The target was a putative 3-demethylubiquinone-9 3-methyltransferase from Alphaproteobacteria, a member of the glyoxalase superfamily. The site was a largely hydrophobic stretch of beta strands, bordered by loops and a few charged side chains.

Target sequence, which may be one domain of the protein: MTALSTCLWFATEAEAAARHYCAAIPGSAIGEVIRRPSGVPGTEDEVMMVTFTLAGAPVLAFNAAPPPGFTNGVSLVVSCDGQEELDRVWSALLEGGEAQACGWLKDRFGVAWQVVPEALPRLMQAGDAAQRGRVMAALMRMVKIDAAALEAAFHAD

Starting design, a helical minibinder of 64 residues: SLSLPELYERVKKMSKEDKDELWSLFMMELAIYVAKNRDKFSTKSPEFKKAYKRIMQRVLKKFQ

At the outset, the binder's second helix lay across the strands, with Met27, Leu30, Ala31 and Val34 facing a patch formed by the target's Ile34, Met48, Met49 and Phe62. The loop after that helix reached the target's Glu32 and Pro58, while Tyr8 and Tyr52, from the first and third helices, hydrogen-bonded to target Arg36.

Each step made one or more swaps in the current lead, meaning the best design up to that point. All structures and outcomes came from computational prediction, and none was measured.

## Step 1: D20Y

The swap D20Y decreased predicted affinity. Asp20, early in the binder's second helix, had rested against target Pro66. With tyrosine there, the binder could not be placed on the target with confidence, so there were no reliable new contacts to interpret. The ring may have been too bulky beside this target loop. The starting design remained the current lead.

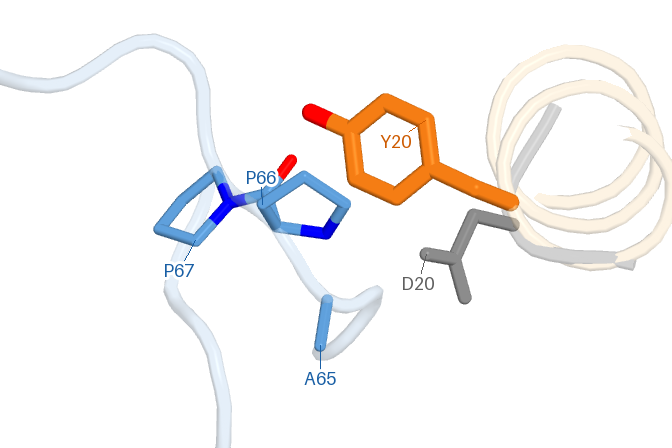
D20Y, overlaid on the earlier design's pose near target Ala65, Pro66 and Pro67, with the old side chain in gray, the new one in orange and target residues in blue. Dashes in these pictures mark polar contacts in a single prediction; the text follows the consensus of the predictions, so the two can differ.

## Step 2: A31F

A31F was predicted to diminish binding. Ala31, in the second helix, had sat against target Phe62, and phenylalanine extended that reach to the target's Cys7, Met49 and Leu60. The first helix also gained contacts, but binder Asp20, Ser24 and Met27 parted from target Pro66, Trp9 and Met49, respectively. A large ring in a close-fitting spot probably shifted the helix, gaining packing at its neighbours' expense. Alanine stayed.

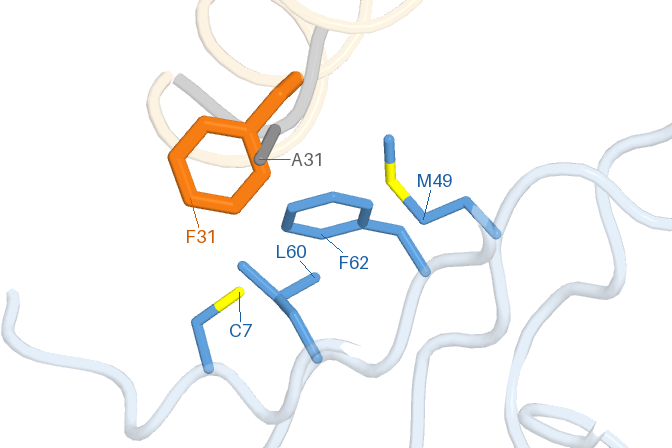
A31F beside target Cys7, Met49, Leu60 and Phe62.

## Step 3: M28W

With M28W, predicted affinity decreased. The flexible Met28 of the second helix had packed against target Trp9, which the new tryptophan only grazed. Some contacts appeared elsewhere, but binder Ser24 also left Trp9, and Asp20 and Met27 lost target Pro66 and Ala64. The rigid indole seemed a poor fit for this space, and the swap was dropped.

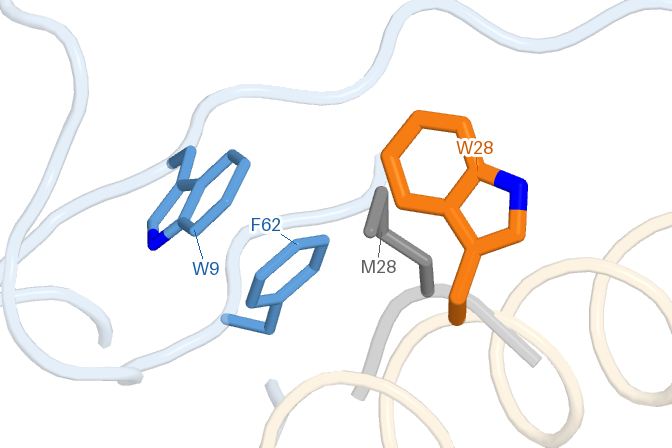
M28W with target Trp9 and Phe62.

## Step 4: L4I+R38W

The pair L4I+R38W was predicted to boost binding. Arg38, in the loop after the second helix, had hydrogen-bonded to the backbone of target Phe52 and Val59 and touched Pro58. Tryptophan gave up those bonds and lay across the target's Thr51, Phe52, Pro58, Val59 and Leu60. In the first helix, Ile4 settled against target Pro37, which leucine had hardly reached.

Covering a mostly nonpolar surface with a broad ring can be worth more than hydrogen bonds that compete with water. That was a plausible explanation here, although neither swap was tested alone. Both entered the current lead.

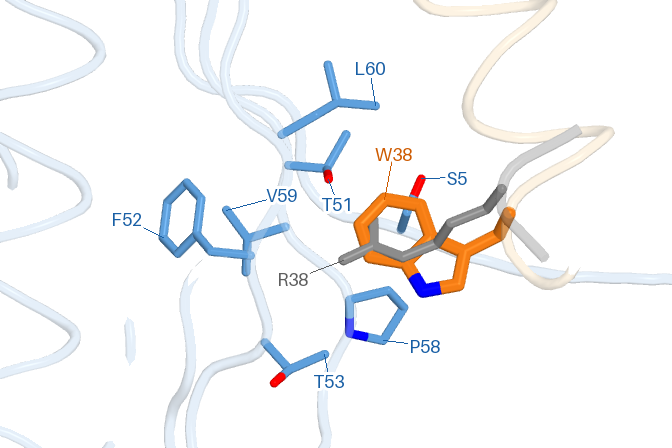
R38W among target Thr51, Phe52, Pro58, Val59 and Leu60.

## Step 5: T43S

Predicted affinity increased with T43S. Thr43, in the same binder loop, had hydrogen-bonded to target Glu32 through its backbone and side chain while packing against Glu32 and Ile34. Serine, which keeps the hydroxyl but lacks the methyl group, preserved the hydrogen bonding and the Ile34 contact and shed the packing against Glu32. Elsewhere, binder Met27 regained target Met49, and binder Phe26 left target Met48. Perhaps the smaller side chain let the loop sit more comfortably beside the carboxylate. Ser43 was carried forward.

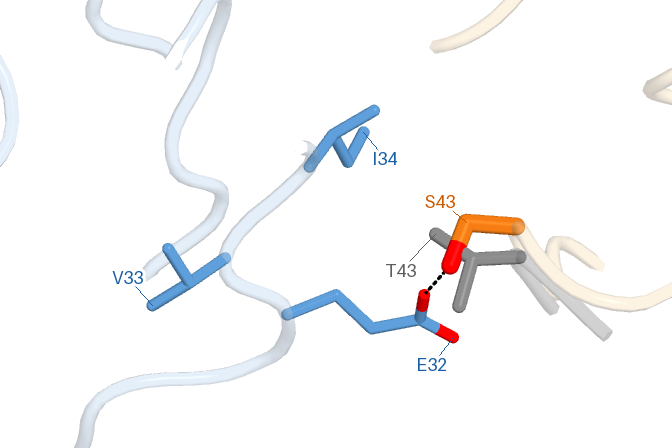
T43S next to target Glu32, Val33 and Ile34.

## Step 6: M28Q

M28Q left predicted affinity about the same. Glutamine lay against target Trp9 as methionine had. The two are similar in length and flexibility, which suggested that shape mattered more than polarity at this position. The current lead kept Met28.

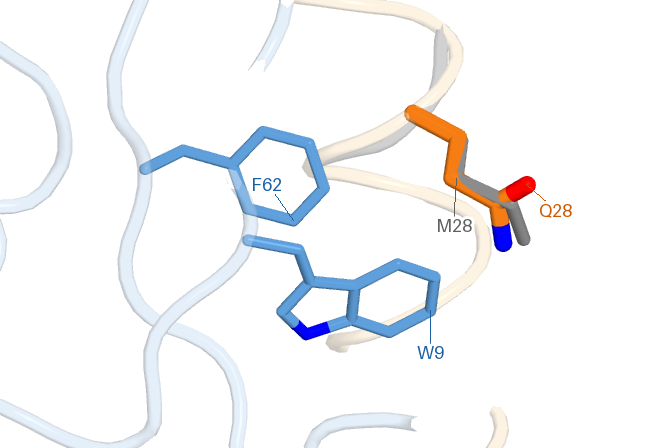
M28Q near target Trp9 and Phe62.

## Step 7: R10E+L22M+M28Q+K40N

Together, R10E+L22M+M28Q+K40N increased predicted affinity. Gln28 again rested on target Trp9. Binder positions 10, 22 and 40, in the first helix, second helix and following loop, had no consistent contact with the target before or after. Binder Phe26 returned to target Met48.

Because M28Q alone had been neutral, the gain probably involved the other swaps or their combination, but the contacts did little to explain it. The binder's net charge became more negative, and its internal packing may have shifted. All four swaps joined the current lead.

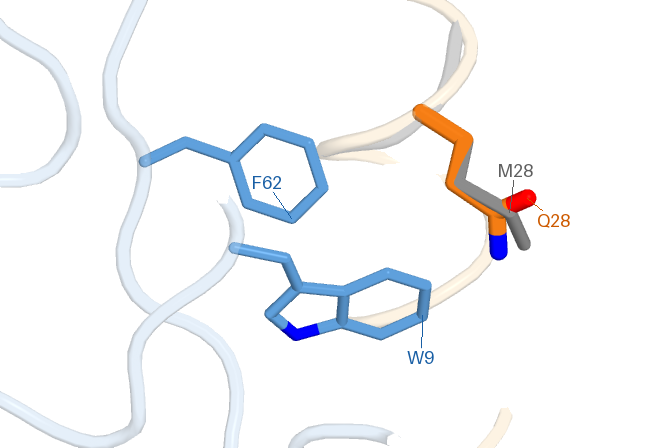
M28Q shown with target Trp9 and Phe62.

## Step 8: M14L

Predicted binding was essentially unchanged by M14L. The position lay in the loop between the binder's first two helices, and neither side chain engaged the target consistently. A conservative swap away from the interface presumably had little to act on, and it was not kept.

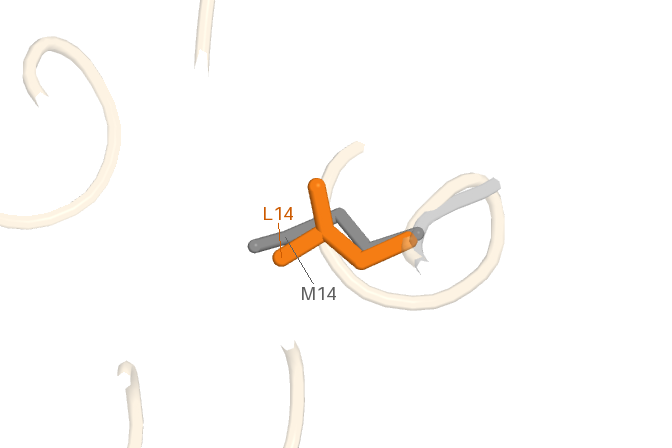
M14L, with no target residue near enough to be drawn.

## Step 9: Q28F

Q28F was predicted to diminish binding. Phenylalanine retained glutamine's contact with target Trp9 and added target Phe62, so lost contacts could not account for the result. The series at this position was more informative: flexible methionine and glutamine fared alike, whereas tryptophan and phenylalanine both fared worse. The space appeared to accommodate rigid rings poorly, and Gln28 was retained.

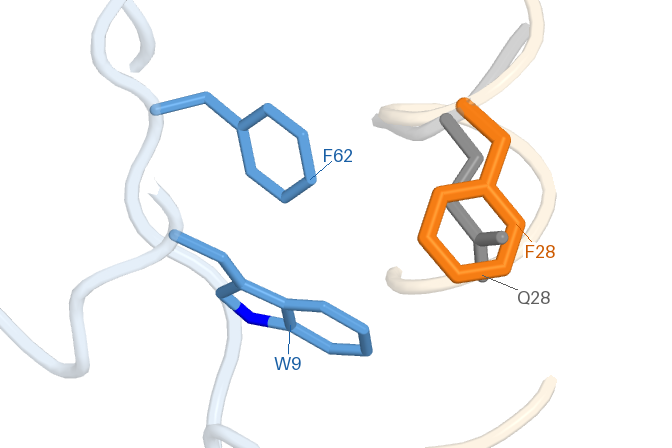
Q28F alongside target Trp9 and Phe62.

## Step 10: S24R+A35K+S42N+S43N

Predicted affinity decreased sharply with S24R+A35K+S42N+S43N. In the binder's loop, Asn43 lost serine's hydrogen bonds to target Glu32 and bonded to the backbone of target Val33 instead, while Asn42 gave up a faint contact with Glu32. In the second helix, Arg24 still met target Trp9, and Lys35 reached target Leu4 where alanine had skimmed Ser5 and Leu60. Binder Ala31 came away from target Phe62, and binder Tyr8 from target Pro37.

Losing the Glu32 anchor was one likely cost, and placing long, charged side chains by a nonpolar surface was another. Their shares could not be separated, and the set was discarded.

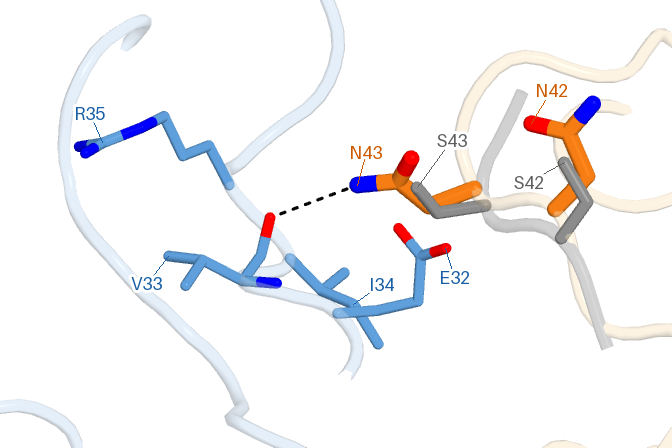
S43N and S42N by target Glu32, Val33, Ile34 and Arg35.

## Step 11: Y8F+W23D+V34I+S42F

The set Y8F+W23D+V34I+S42F was predicted to diminish binding greatly. Lacking tyrosine's hydroxyl, Phe8 kept its packing against target Pro37 and Val40 but lost the hydrogen bond to target Arg36. Binder Trp23 had lain against that arginine, and Asp23 formed a salt bridge with it instead. Ile34 in the binder held target Leu60 but lost Met49, and Phe42, like serine, only brushed target Glu32. Binder Phe26 and Met27 also lost target Met48 and Met49, respectively.

A salt bridge must repay the cost of pulling water away from its charges, and this one apparently could not offset the losses around it. The current lead stood.

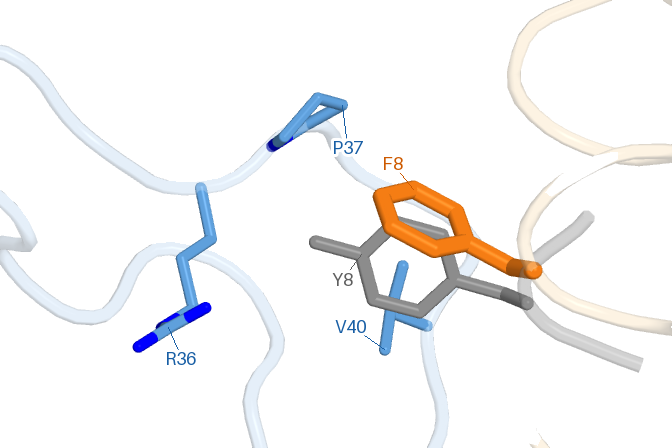
Y8F with target Arg36, Pro37 and Val40.

## Step 12: I4M+L30F+F48L+Y52M

I4M+L30F+F48L+Y52M brought a large decrease in predicted affinity. Met4 and Met52 kept their predecessors' packing partners, and Phe30 spread from target Met49 onto Ile34 and Met48. However, Leu48 in the third helix no longer reached target Ile34 as phenylalanine had. Binder Ser43 also slipped off Ile34, and Tyr8 lost its hydrogen bond to target Arg36 along with its packing against Pro37. Redistributing bulk among the helices may have changed how they sat on the target. No single swap could be blamed, and none was kept.

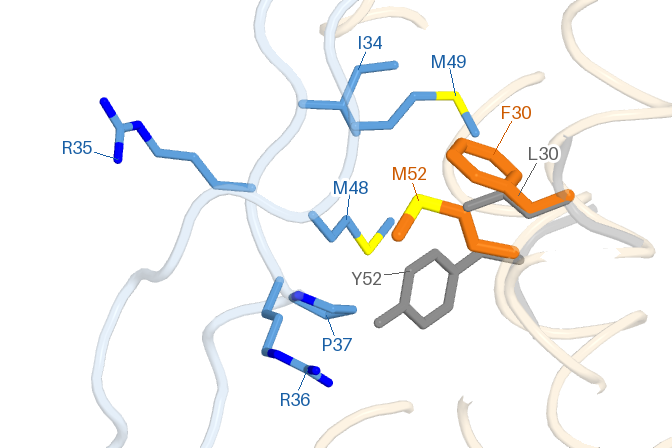
Y52M and L30F near target Ile34, Arg36, Pro37, Met48 and Met49.

## Step 13: I32V+F41L

With I32V+F41L, predicted affinity held roughly steady. Binder position 32, in the second helix, had no lasting target contact in either form. In the loop, Phe41 had touched target Glu32 and Ile34, whereas the smaller leucine reached only Glu32. Binder Val34 also lost target Leu60. These losses seemed tolerable in this pairing, but the current lead was not replaced.

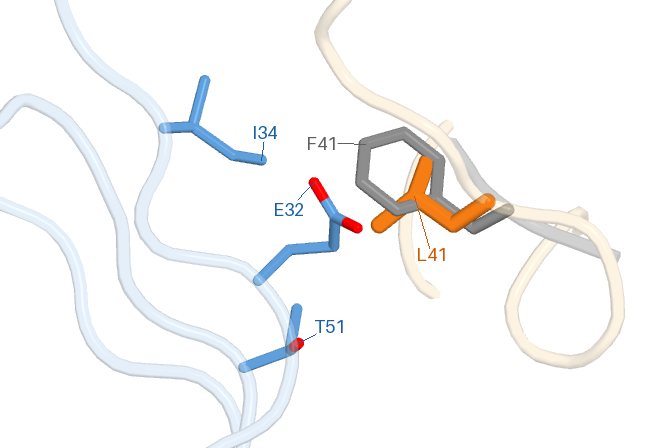
F41L beside target Glu32, Ile34 and Thr51.

## Step 14: F41L+M56F

F41L+M56F decreased predicted affinity. Leu41 again lost target Ile34, and binder Val34 again lost target Leu60. This time binder Tyr8 also separated from target Pro37. Position 56, in the third helix, made no regular target contact as methionine or phenylalanine. Comparison with the previous step pointed to an indirect effect of Phe56, perhaps through packing between the binder's helices, although Val32 might instead have compensated for Leu41 earlier. Both swaps were set aside.

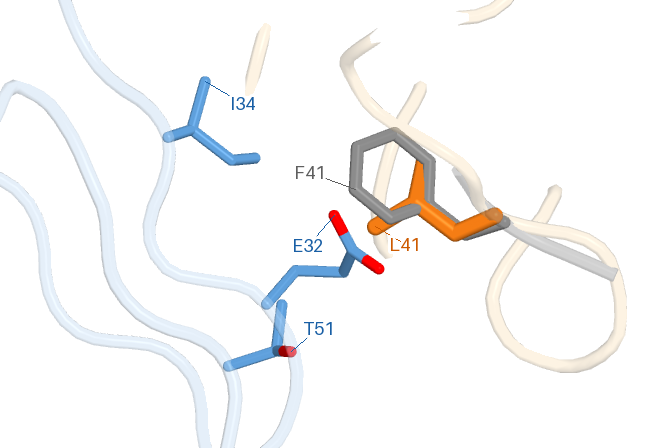
F41L shown with target Glu32, Ile34 and Thr51.

## Step 15: S24G+S42D

S24G+S42D made little difference to predicted binding. Ser24 had packed against target Trp9, while glycine only skimmed Trp9 and Ala64. Asp42 put a negative charge near the like charge of target Glu32, and binder Phe26 left target Met48. These changes looked unfavourable, so the contacts did not explain the neutral result, though water may have screened the charges. The current lead kept both serines.

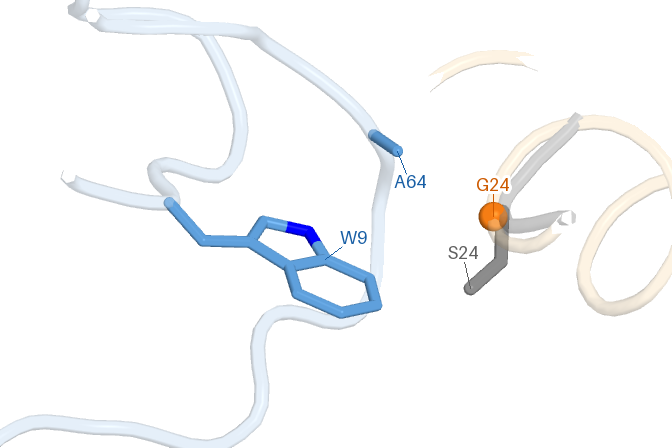
S24G near target Trp9 and Ala64.

## Step 16: P5Q+Y8F+W23E+A35F

The combination P5Q+Y8F+W23E+A35F was predicted to diminish binding. Gln5, in the first helix, hydrogen-bonded to the backbone of target Gly39, which proline had scarcely touched, and Phe35 packed against target Ser5, Cys7 and Leu60. Against those gains, Phe8 lost the hydrogen bond to target Arg36, and Glu23 replaced tryptophan's packing on that arginine with a salt bridge. Binder Phe26, Val34 and Trp38 lost target Met48, Met49 and Phe52, respectively.

The resemblance to step 11 suggested that Arg36 was better served by tyrosine and tryptophan, though neither position was varied alone. The swaps were not adopted.

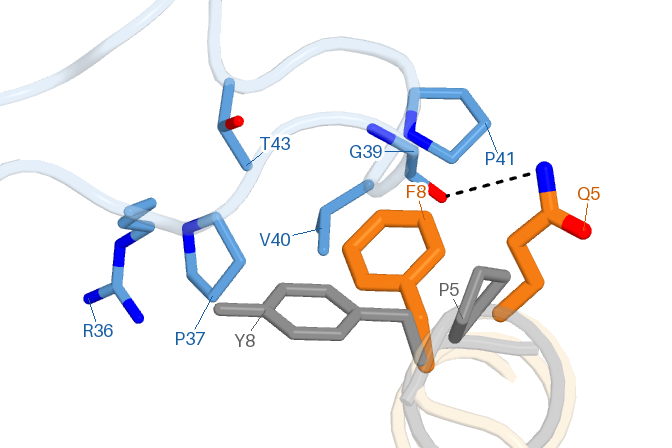
Y8F and P5Q by target Arg36, Pro37, Gly39, Val40 and Pro41.

## The final design

The best design overall came from step 7 and carried L4I+R10E+L22M+M28Q+R38W+K40N+T43S. Its predicted affinity was far higher than that of the starting design, and its interface was modelled with confidence.

Final sequence: SLSIPELYEEVKKMSKEDKDEMWSLFMQELAIYVAKNWDNFSSKSPEFKKAYKRIMQRVLKKFQ

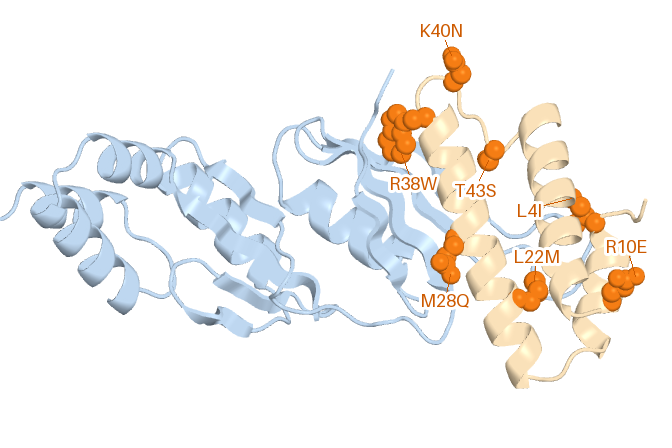
The whole final complex, with the target in pale blue, the binder in pale orange and side chains that differ from the start as orange spheres.

## What this target wanted from a binder

The predictions favoured a close-fitting hydrophobic helix face, with binder Phe26, Met27, Leu30, Ala31 and Val34 covering the target's Met48, Met49, Leu60 and Phe62. Position 31 did better small, and position 28 did better with a flexible methionine or glutamine against target Trp9.

In the binder's loop, they favoured serine at 43, hydrogen-bonded to target Glu32, and a broad tryptophan at 38 over target Pro58 and its neighbours, the latter tested only together with Ile4 on target Pro37. The best design also kept Phe41 and Phe48 on target Ile34, Tyr52 on target Pro37 and Met48, and the hydroxyl of Tyr8 and ring of Trp23 at target Arg36.

The predictions argued against aromatic swaps at binder positions 20, 28 and 31. They also disfavoured combinations that broke the hydrogen bonds to target Glu32 or Arg36, including those that traded Trp23 for an acid. A new contact was a poor guide by itself, since several swaps that touched more of the target came with lower predicted affinity.